A binder for this Hpt domain-containing protein from Desulfovibrionaceae has to match a chemically mixed surface. The site is mostly helical, with nonpolar side chains lying among small hydroxyl groups and charges of both signs. Covering it means displacing water, at a cost that the new contacts must repay.

Target sequence: MKGLYPGGEPAGEESRETGAREPATFDPEGARHHMGIDPDGFRRIFDCIWHEVAKRRTLLDEAYEAGDLDRVVLQAHTIKSSAASIGAQALSRAAAVVEQAARDKALGELAAAMVHFHAAKDTLSRLVGIV

Starting minibinder, 63 residues: PRSRFIELLRSFGISEEQLEEFIKFLIEEYGLSPDEIERFDEEDDEHFAYVFDFLGYLVERRQ

Computed backbone of the complex, before any changes:
């Protein structure tokens, strides 16, 4: 059930809960394996989803600026699922926080979640650019 | 319109088995009818959200 990849090398610290030792914040090989899709198919999915995440980040931001919380929920939900599908687990979690804050109409929490979400996306963009 | 939706899914490398699984997922998780699924429009953001929900589900179910 828990087919978690051990983080291996960089996990020398025991200060965090071992249960919080999640797969790497970006684990596309793990995602491909769990989908059961060959590498060529996954590369095409990854490229498509990467483009969609960038587009939906813009749509999410526009919805947030317009105060359109229903559209914030839609875009954040979609990003949550698409990020999970390519192994971008940190981004997926950040999107889930945005989604929930928007559902709750918790505007202060939503504002903080949006900042965190954009930071997670920027971090992921740097990681993807390495490949 | 629905043929372009199907072609997009095929371009992802989705097999016929996975496409059938996707349709079953929509029926079971969202209660959609086959007619509703045939009318999916790739220009509709909400219809695309179902695709990404399915892909995320595939990743999560094998953990």
């Amino acid at each position: 059930m828990k087919g978690l990849y051990p983080g291996g090398e960089p996990a020398g610290e025991e200060s965090r809960e071992t249960g919080a030792r999640e797969p790497a914040t970006f684990d596309p090989e793990g995602a491909r394996h769990h989908m059961g899709i060959d590498p060529d198919g996954f590369r095409r999915i990854f490229d498509c989803i990467w483009h969609e995440v960038a587009k939906r980040r813009t749509l999410l931001d526009e919805a947030y600026e317009a105060g359109d919380l229903d559209r914030v929920v839609l875009q954040a939900h979609t990003i949550k699922s698409s990020a999970a599908s390519i192994g971008a687990q940190a981004l997926s979690r950040a999107a889930a926080v945005v989604e929930q804050a928007a559902r709750d109409k918790a505007l202060g929490e939503l504002a903080a979640a949006m900042v965190h979400f954009h930071a997670a996306k920027d971090t992921l963009s740097r990681l993807v650019g390495i490949v | 319109p629905r043929s372009r939706f199907i072609e997009l899914l095929r371009s992802f490398g989705i097999s016929e088995e996975q496409l059938e699984e996707f349709i079953k997922f929509l029926i079971e998780e969202y209660g959609l009818s086959p007619d509703e699924i045939e009318r999916f429009d790739e220009e509709d953001d909400e219809h695309f959200a179902y695709v990404f929900d399915f892909l995320g589900y595939l990743v999560e179910r094998r953990q």

All structures here are computed, and every binding effect is a prediction drawn from them, not a measurement. Target residues are labelled as such, and all others belong to the binder.

Design 1 carries F12->W in helix 1. Predicted affinity annotation: improvement over the starting design. With phenylalanine, the binder cannot be placed reliably on the target. With tryptophan it can, and W12 rests against target R44, I45 and C48. The broader ring plausibly helps by covering more nonpolar surface, including the arginine's hydrocarbon stem. This design becomes the running best.

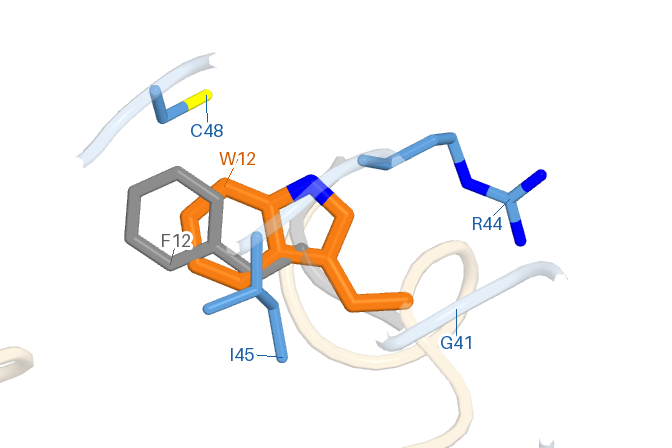
F12->W, with the old side chain in gray, the new one in orange, and target G41, R44, I45 and C48 in blue. The close-ups each come from a single predicted structure, whose polar contacts are dashed; a bond that most other predictions lack is treated as absent in the text.

Design 2 combines W12->F/G56->A/R62->N. As a result, predicted affinity toward the target is neither gained nor lost. F12 keeps the partners W12 had. In helix 4, A56 settles against target S81, which glycine only grazed, while N62 stays against target H34 without arginine's hydrogen bond to its backbone. The salt bridge from E46 to target R56 also disappears. Phenylalanine can evidently serve in this company, although gains and losses may be cancelling. Design 1 remains the running best.

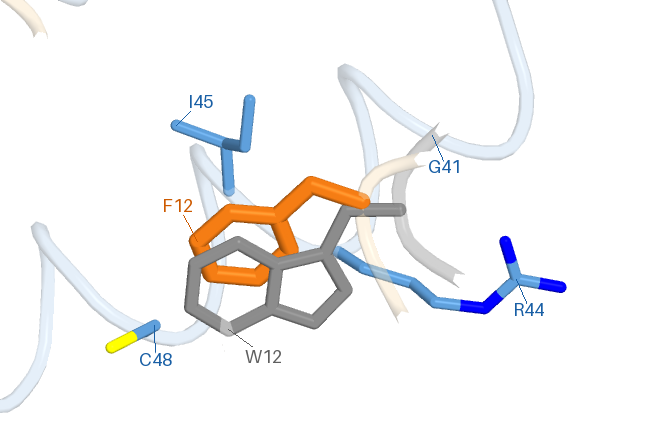
W12->F beside target G41, R44, I45 and C48.

Design 3 introduces L55->F/V59->I/E60->R in helix 4. With these mutations, the binder is predicted to grip the target worse. Previously, L55 lay against target M35 and I45, V59 against target A31, H34, M35 and S85, and E60 against target A84. The variant has no dependable placement. Larger side chains may crowd this patch, but their effect cannot be separated from the charge reversal. All three are dropped.

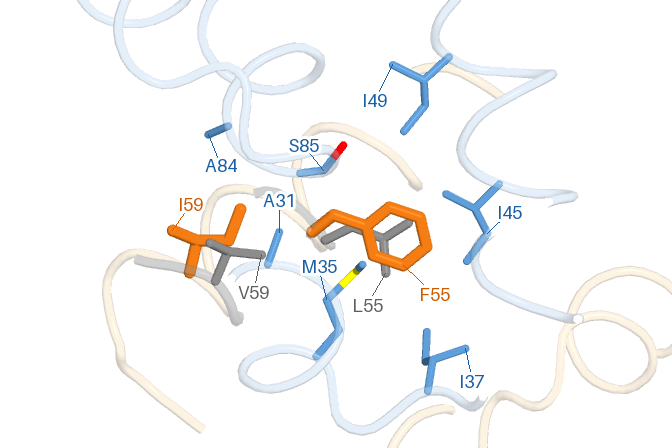
V59->I and L55->F, laid onto the earlier design's pose, near target A31, M35, I45 and S85.

Design 4 tests A49->S in helix 4. Predicted affinity annotation: no real departure from the running best. Alanine brushes target R56 and T78, and serine brushes only the latter, with no hydrogen bond evident for its hydroxyl. Elsewhere V59 reaches target A84, while the links from E46, L55 and R62 to target R56, I45 and the H34 backbone, respectively, lapse. This lightly engaged position seems to accept either small residue. The mutation is set aside.

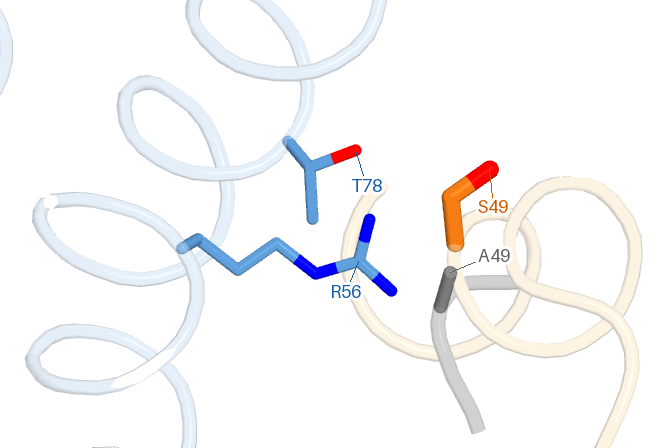
A49->S beside target R56 and T78.

Design 5 makes G56->H in helix 4. As a result, modelled affinity is gained. Glycine only skims target S81, A84 and S85, whereas histidine presses against the first two and forms a backbone hydrogen bond with the third. F48 and F52 also gain contact with target C48 and T78, respectively, although E46 loses target R56 and L55 loses target I45. Having a side chain here may fill a gap, and replacing flexible glycine may steady the helix. H56 is carried forward.

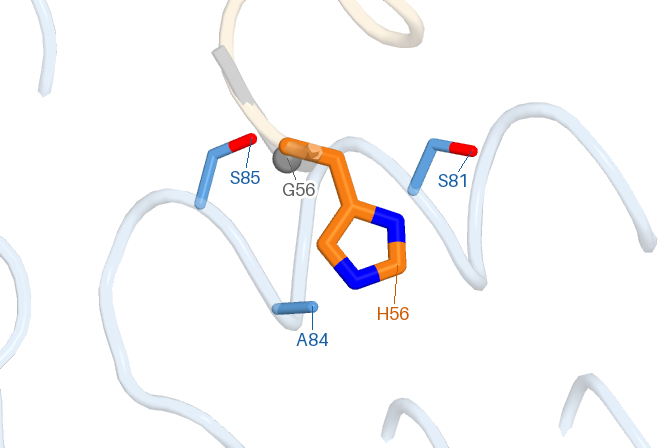
G56->H beside target S81, A84 and S85.

Design 6 places P34->D in helix 3. With it, the binder is expected to grip the target better. Neither residue makes lasting contact with the target, and the only interface change is that F48 leaves target C48, so the contacts do not explain the gain. An effect on the binder's fold or overall charge is possible. D34 joins the running best.

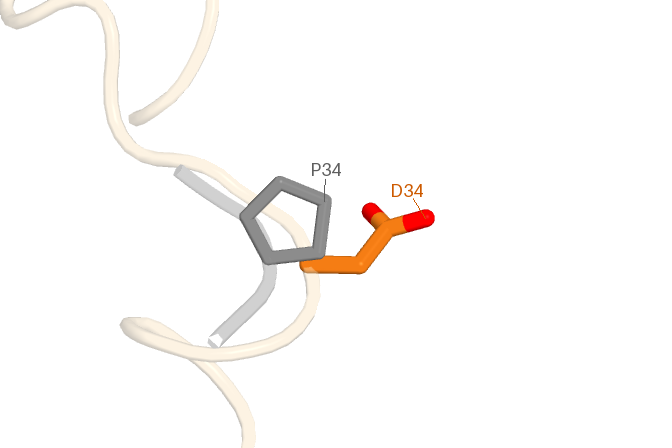
P34->D, with no target residue near enough to be drawn.

Design 7 carries F52->Q in helix 4. Predicted affinity annotation: a steep decline from the running best. The phenyl ring lies across target I49, E52, T78 and S82, while glutamine offers just a hydrogen bond to target S82. D53 and H56 also lose their hydrogen bonds with target H77 and S85, despite new packing by I14 and F48. A flexible amide appears to be a poor replacement for a broad nonpolar face. F52 stays.

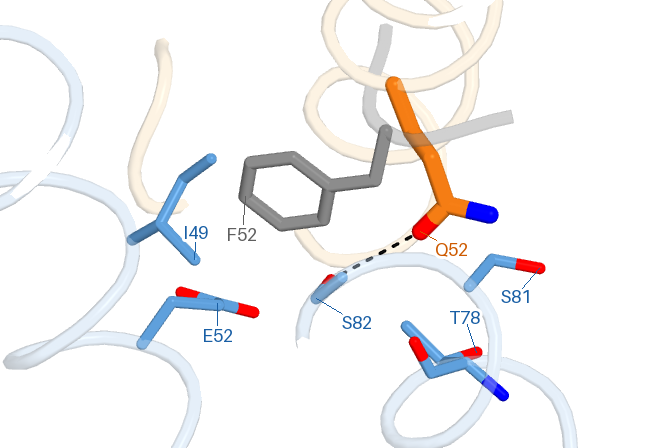
F52->Q among target I49, E52, T78, S81 and S82.

Design 8 tests D45->F in helix 4. As a result, a large amount of predicted affinity is lost. Aspartate sits near the like charge of target E52, but forms a salt bridge with target K55 and a backbone hydrogen bond with target R56. Phenylalanine keeps that hydrogen bond and leans on the arginine, yet the salt bridge is gone and the binder shifts. Charge pairing probably matters more here than added bulk. D45 is retained.

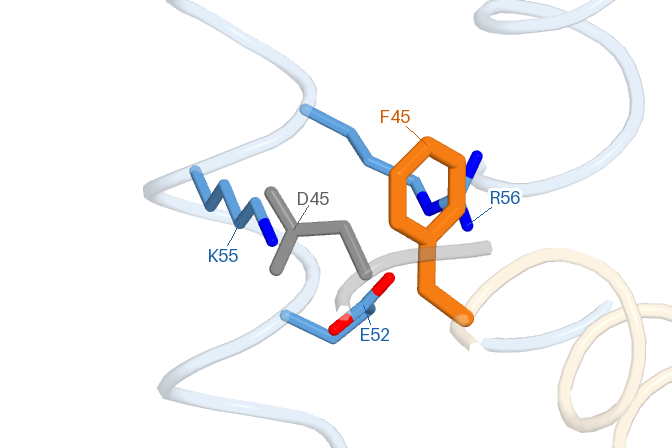
D45->F beside target E52, K55 and R56.

Design 9 introduces Q18->M in helix 2. With this mutation, the modelled grip is far worse. Glutamine hydrogen-bonds to the backbone of target M35. Methionine, similar in length but lacking the amide, lies against target I37 instead. S11 and W12 lose their hold on target R44, and W12 also leaves target I45, although D45 and F52 gain contacts. The directional bond may keep this side of the binder in register. Q18 stays.

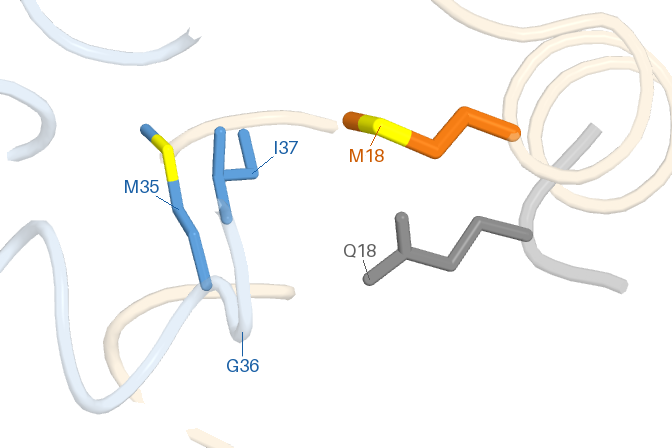
Q18->M beside target M35, G36 and I37.

Design 10 makes W12->A in helix 1. Computed affinity annotation: a large decline from the running best. Where tryptophan covers target R44, I45 and C48, alanine meets target G41 and I45. L8 and I14 pick up contacts, and D45 trades its salt bridge with target K55 for one with target R56. A methyl group likely leaves too much of this patch uncovered for such rearrangements to compensate. W12 is kept.

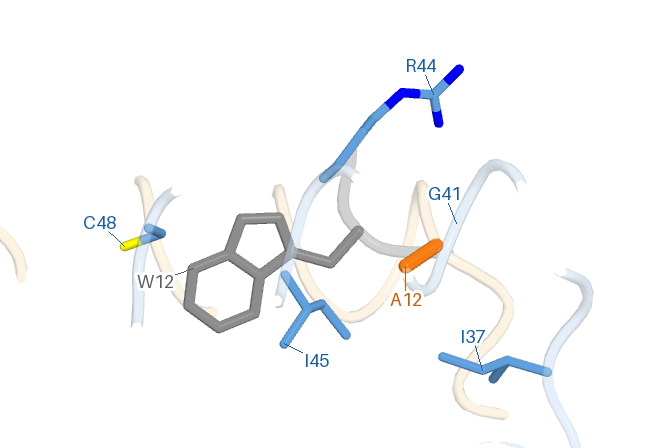
W12->A among target I37, G41, R44, I45 and C48.

Design 11 places I14->L in the loop after helix 1. As a result, the binder gains predicted affinity. Isoleucine hardly reaches target I37, itself in a loop, whereas leucine rests against it. The two are isomers, so moving the branch outward presumably improves the fit. D45 adds packing and a salt bridge with target R56, and F48 returns to target C48, while S11 and L58 release target R44 and M35. This is the new running best.

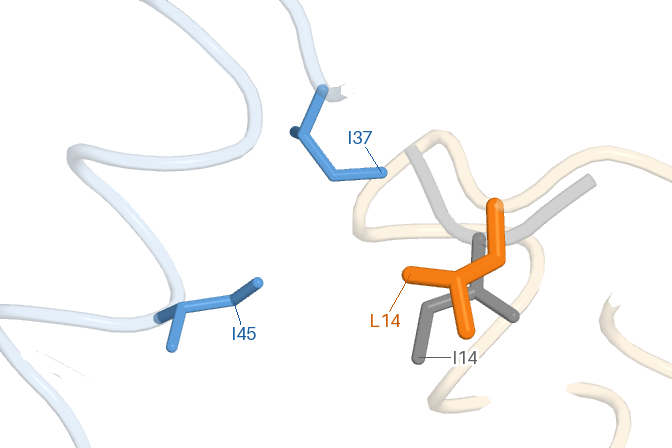
I14->L beside target I37 and I45.

Design 12 carries D45->Q in helix 4. With it, the binder is predicted to hold the target less well. Aspartate pairs with target K55 and R56, but neutral glutamine finds no consistent partner, and the binder adopts a different pose. Taken with design 8, this suggests that the basic patch favors a negative charge and that polarity alone is insufficient. The mutation is dropped.

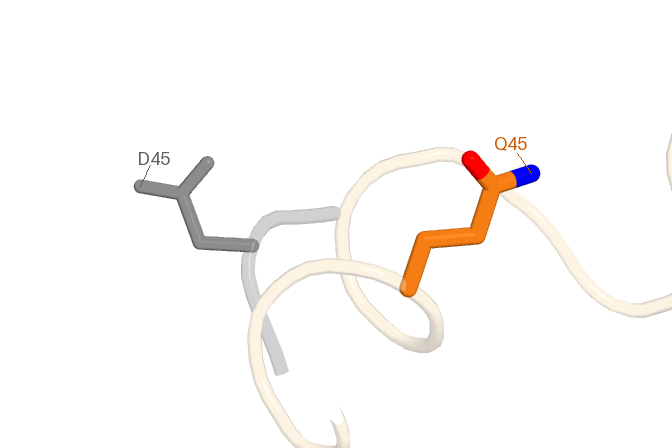
D45->Q, with the old binder laid onto the new pose and no target residue near enough to be drawn.

Design 13 combines A49->S/H56->A/R62->N in helix 4. Predicted affinity annotation: improvement over the running best. S49 sits on target T78 as alanine did. A56 gives up target A84 but preserves the packing on target S81 and the backbone hydrogen bond with target S85, so neither requires histidine. R62 had no stable partner, whereas N62 lies against target H34 and hydrogen-bonds to its backbone.

Q63 also reaches target H34, and S11 and L58 recover their contacts, while F48 leaves target C48 and V59 loses its hydrogen bond with target H34. A better-seated helix end may account for the gain, but no single mutation can be credited. Each new residue appeared earlier in a design with little predicted change, so context seems to matter. All three are carried forward.

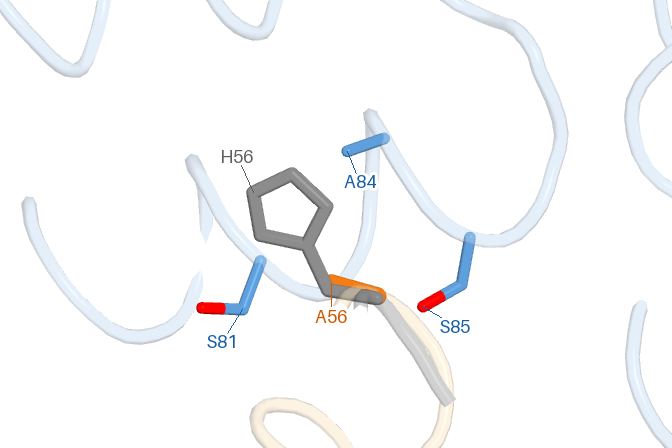
H56->A beside target S81, A84 and S85.

Design 14 tests L8->M in helix 1. As a result, computed affinity falls sharply. Neither side chain touches the target consistently, so the contacts offer no explanation. Leucine may support the binder's own packing better than the more flexible methionine. L8 stays.

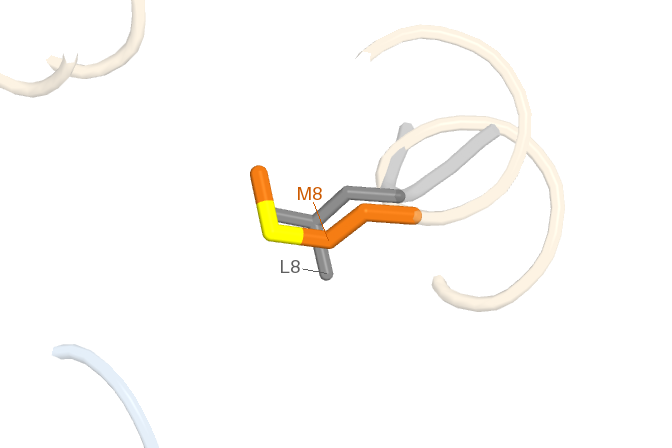
L8->M, with no target residue close enough to show.

Design 15 introduces L14->K/D45->N/E46->D. With these mutations, the expected grip is far weaker. In the running best, loop residue L14 meets target I37. On helix 4, E46 lies against target L74, and D45 pairs with target K55, R56 and R71 while hydrogen-bonding to target Q75. The variant cannot be positioned with confidence. Putting a charge beside a nonpolar partner, neutralizing D45 and shortening E46 could each contribute. None is kept.

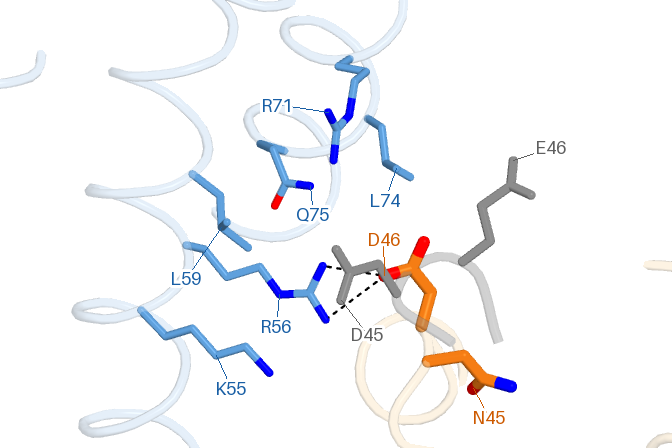
D45->N and E46->D near target K55, R56, L59, R71, L74 and Q75.

Design 16 combines S11->W/F52->Y/D53->N. Predicted affinity annotation: a large drop from the running best. In helix 1, W11 retains serine's backbone hydrogen bond with target R44 and adds packing there, but W12 loses that partner. In helix 4, Y52 no longer meets target C48 or T78, and N53 keeps a hydrogen bond to target S81 while losing target H77. D45 also loses its packing and salt bridge with target R56. Competing tryptophans, an awkward hydroxyl or the missing charge may be responsible. The running best is unchanged.

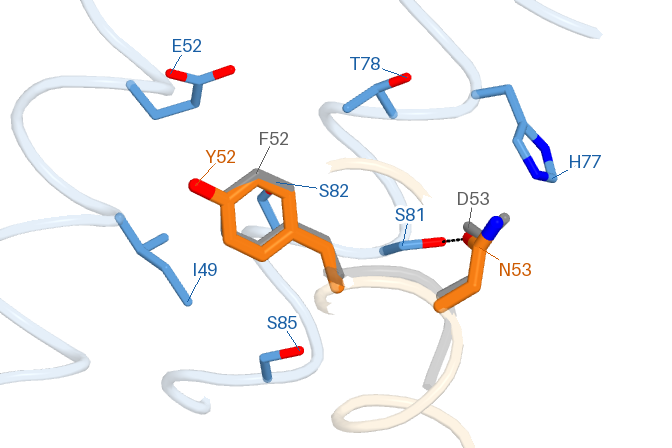
F52->Y and D53->N near target I49, E52, H77, T78, S81, S82 and S85.

The overall best is design 13, which differs from the start by F12->W/I14->L/P34->D/A49->S/G56->A/R62->N. It is predicted to bind far better than the starting design, through a confidently modelled interface.

Final sequence: PRSRFIELLRSWGLSEEQLEEFIKFLIEEYGLSDDEIERFDEEDDEHFSYVFDFLAYLVERNQ

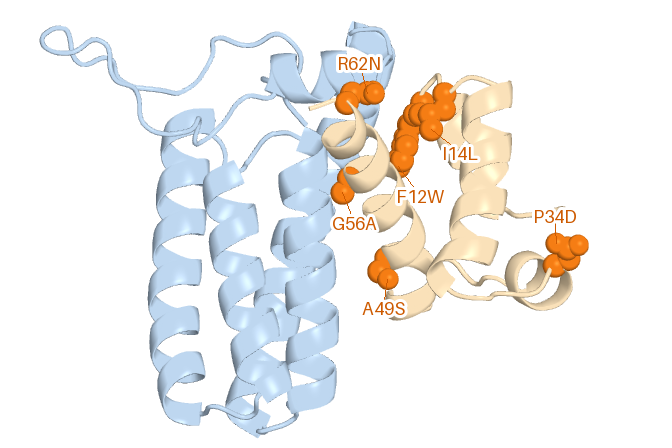
The final complex, with the target in pale blue, the binder in pale orange, and side chains that differ from the start as orange spheres.

The predictions favor an interface carried mainly by helix 4, with each side chain matched to the local chemistry. Position 52 suits a phenyl ring spread over target C48, I49, T78 and their neighbors. Position 45 suits an aspartate facing target K55, R56 and R71. Alanine and histidine both serve at 56, against target S81. The best design also has L55, L58 and V59 around target M35, D53 at target H77 and N62 at target H34, although none of these is tested alone.

Outside that helix, the predictions favor a large aromatic at 12 against target R44, I45 and C48, leucine at 14 against target I37, and a glutamine at 18 bonded to the backbone of target M35. They also prefer L8 and D34, which make no lasting target contact. They disfavor shrinking residue 12 to alanine, neutralizing D45, exchanging the F52 ring for an amide, or giving up the Q18 hydrogen bond for nonpolar packing. Added bulk at 55 and 59 is suspect too, though less certainly.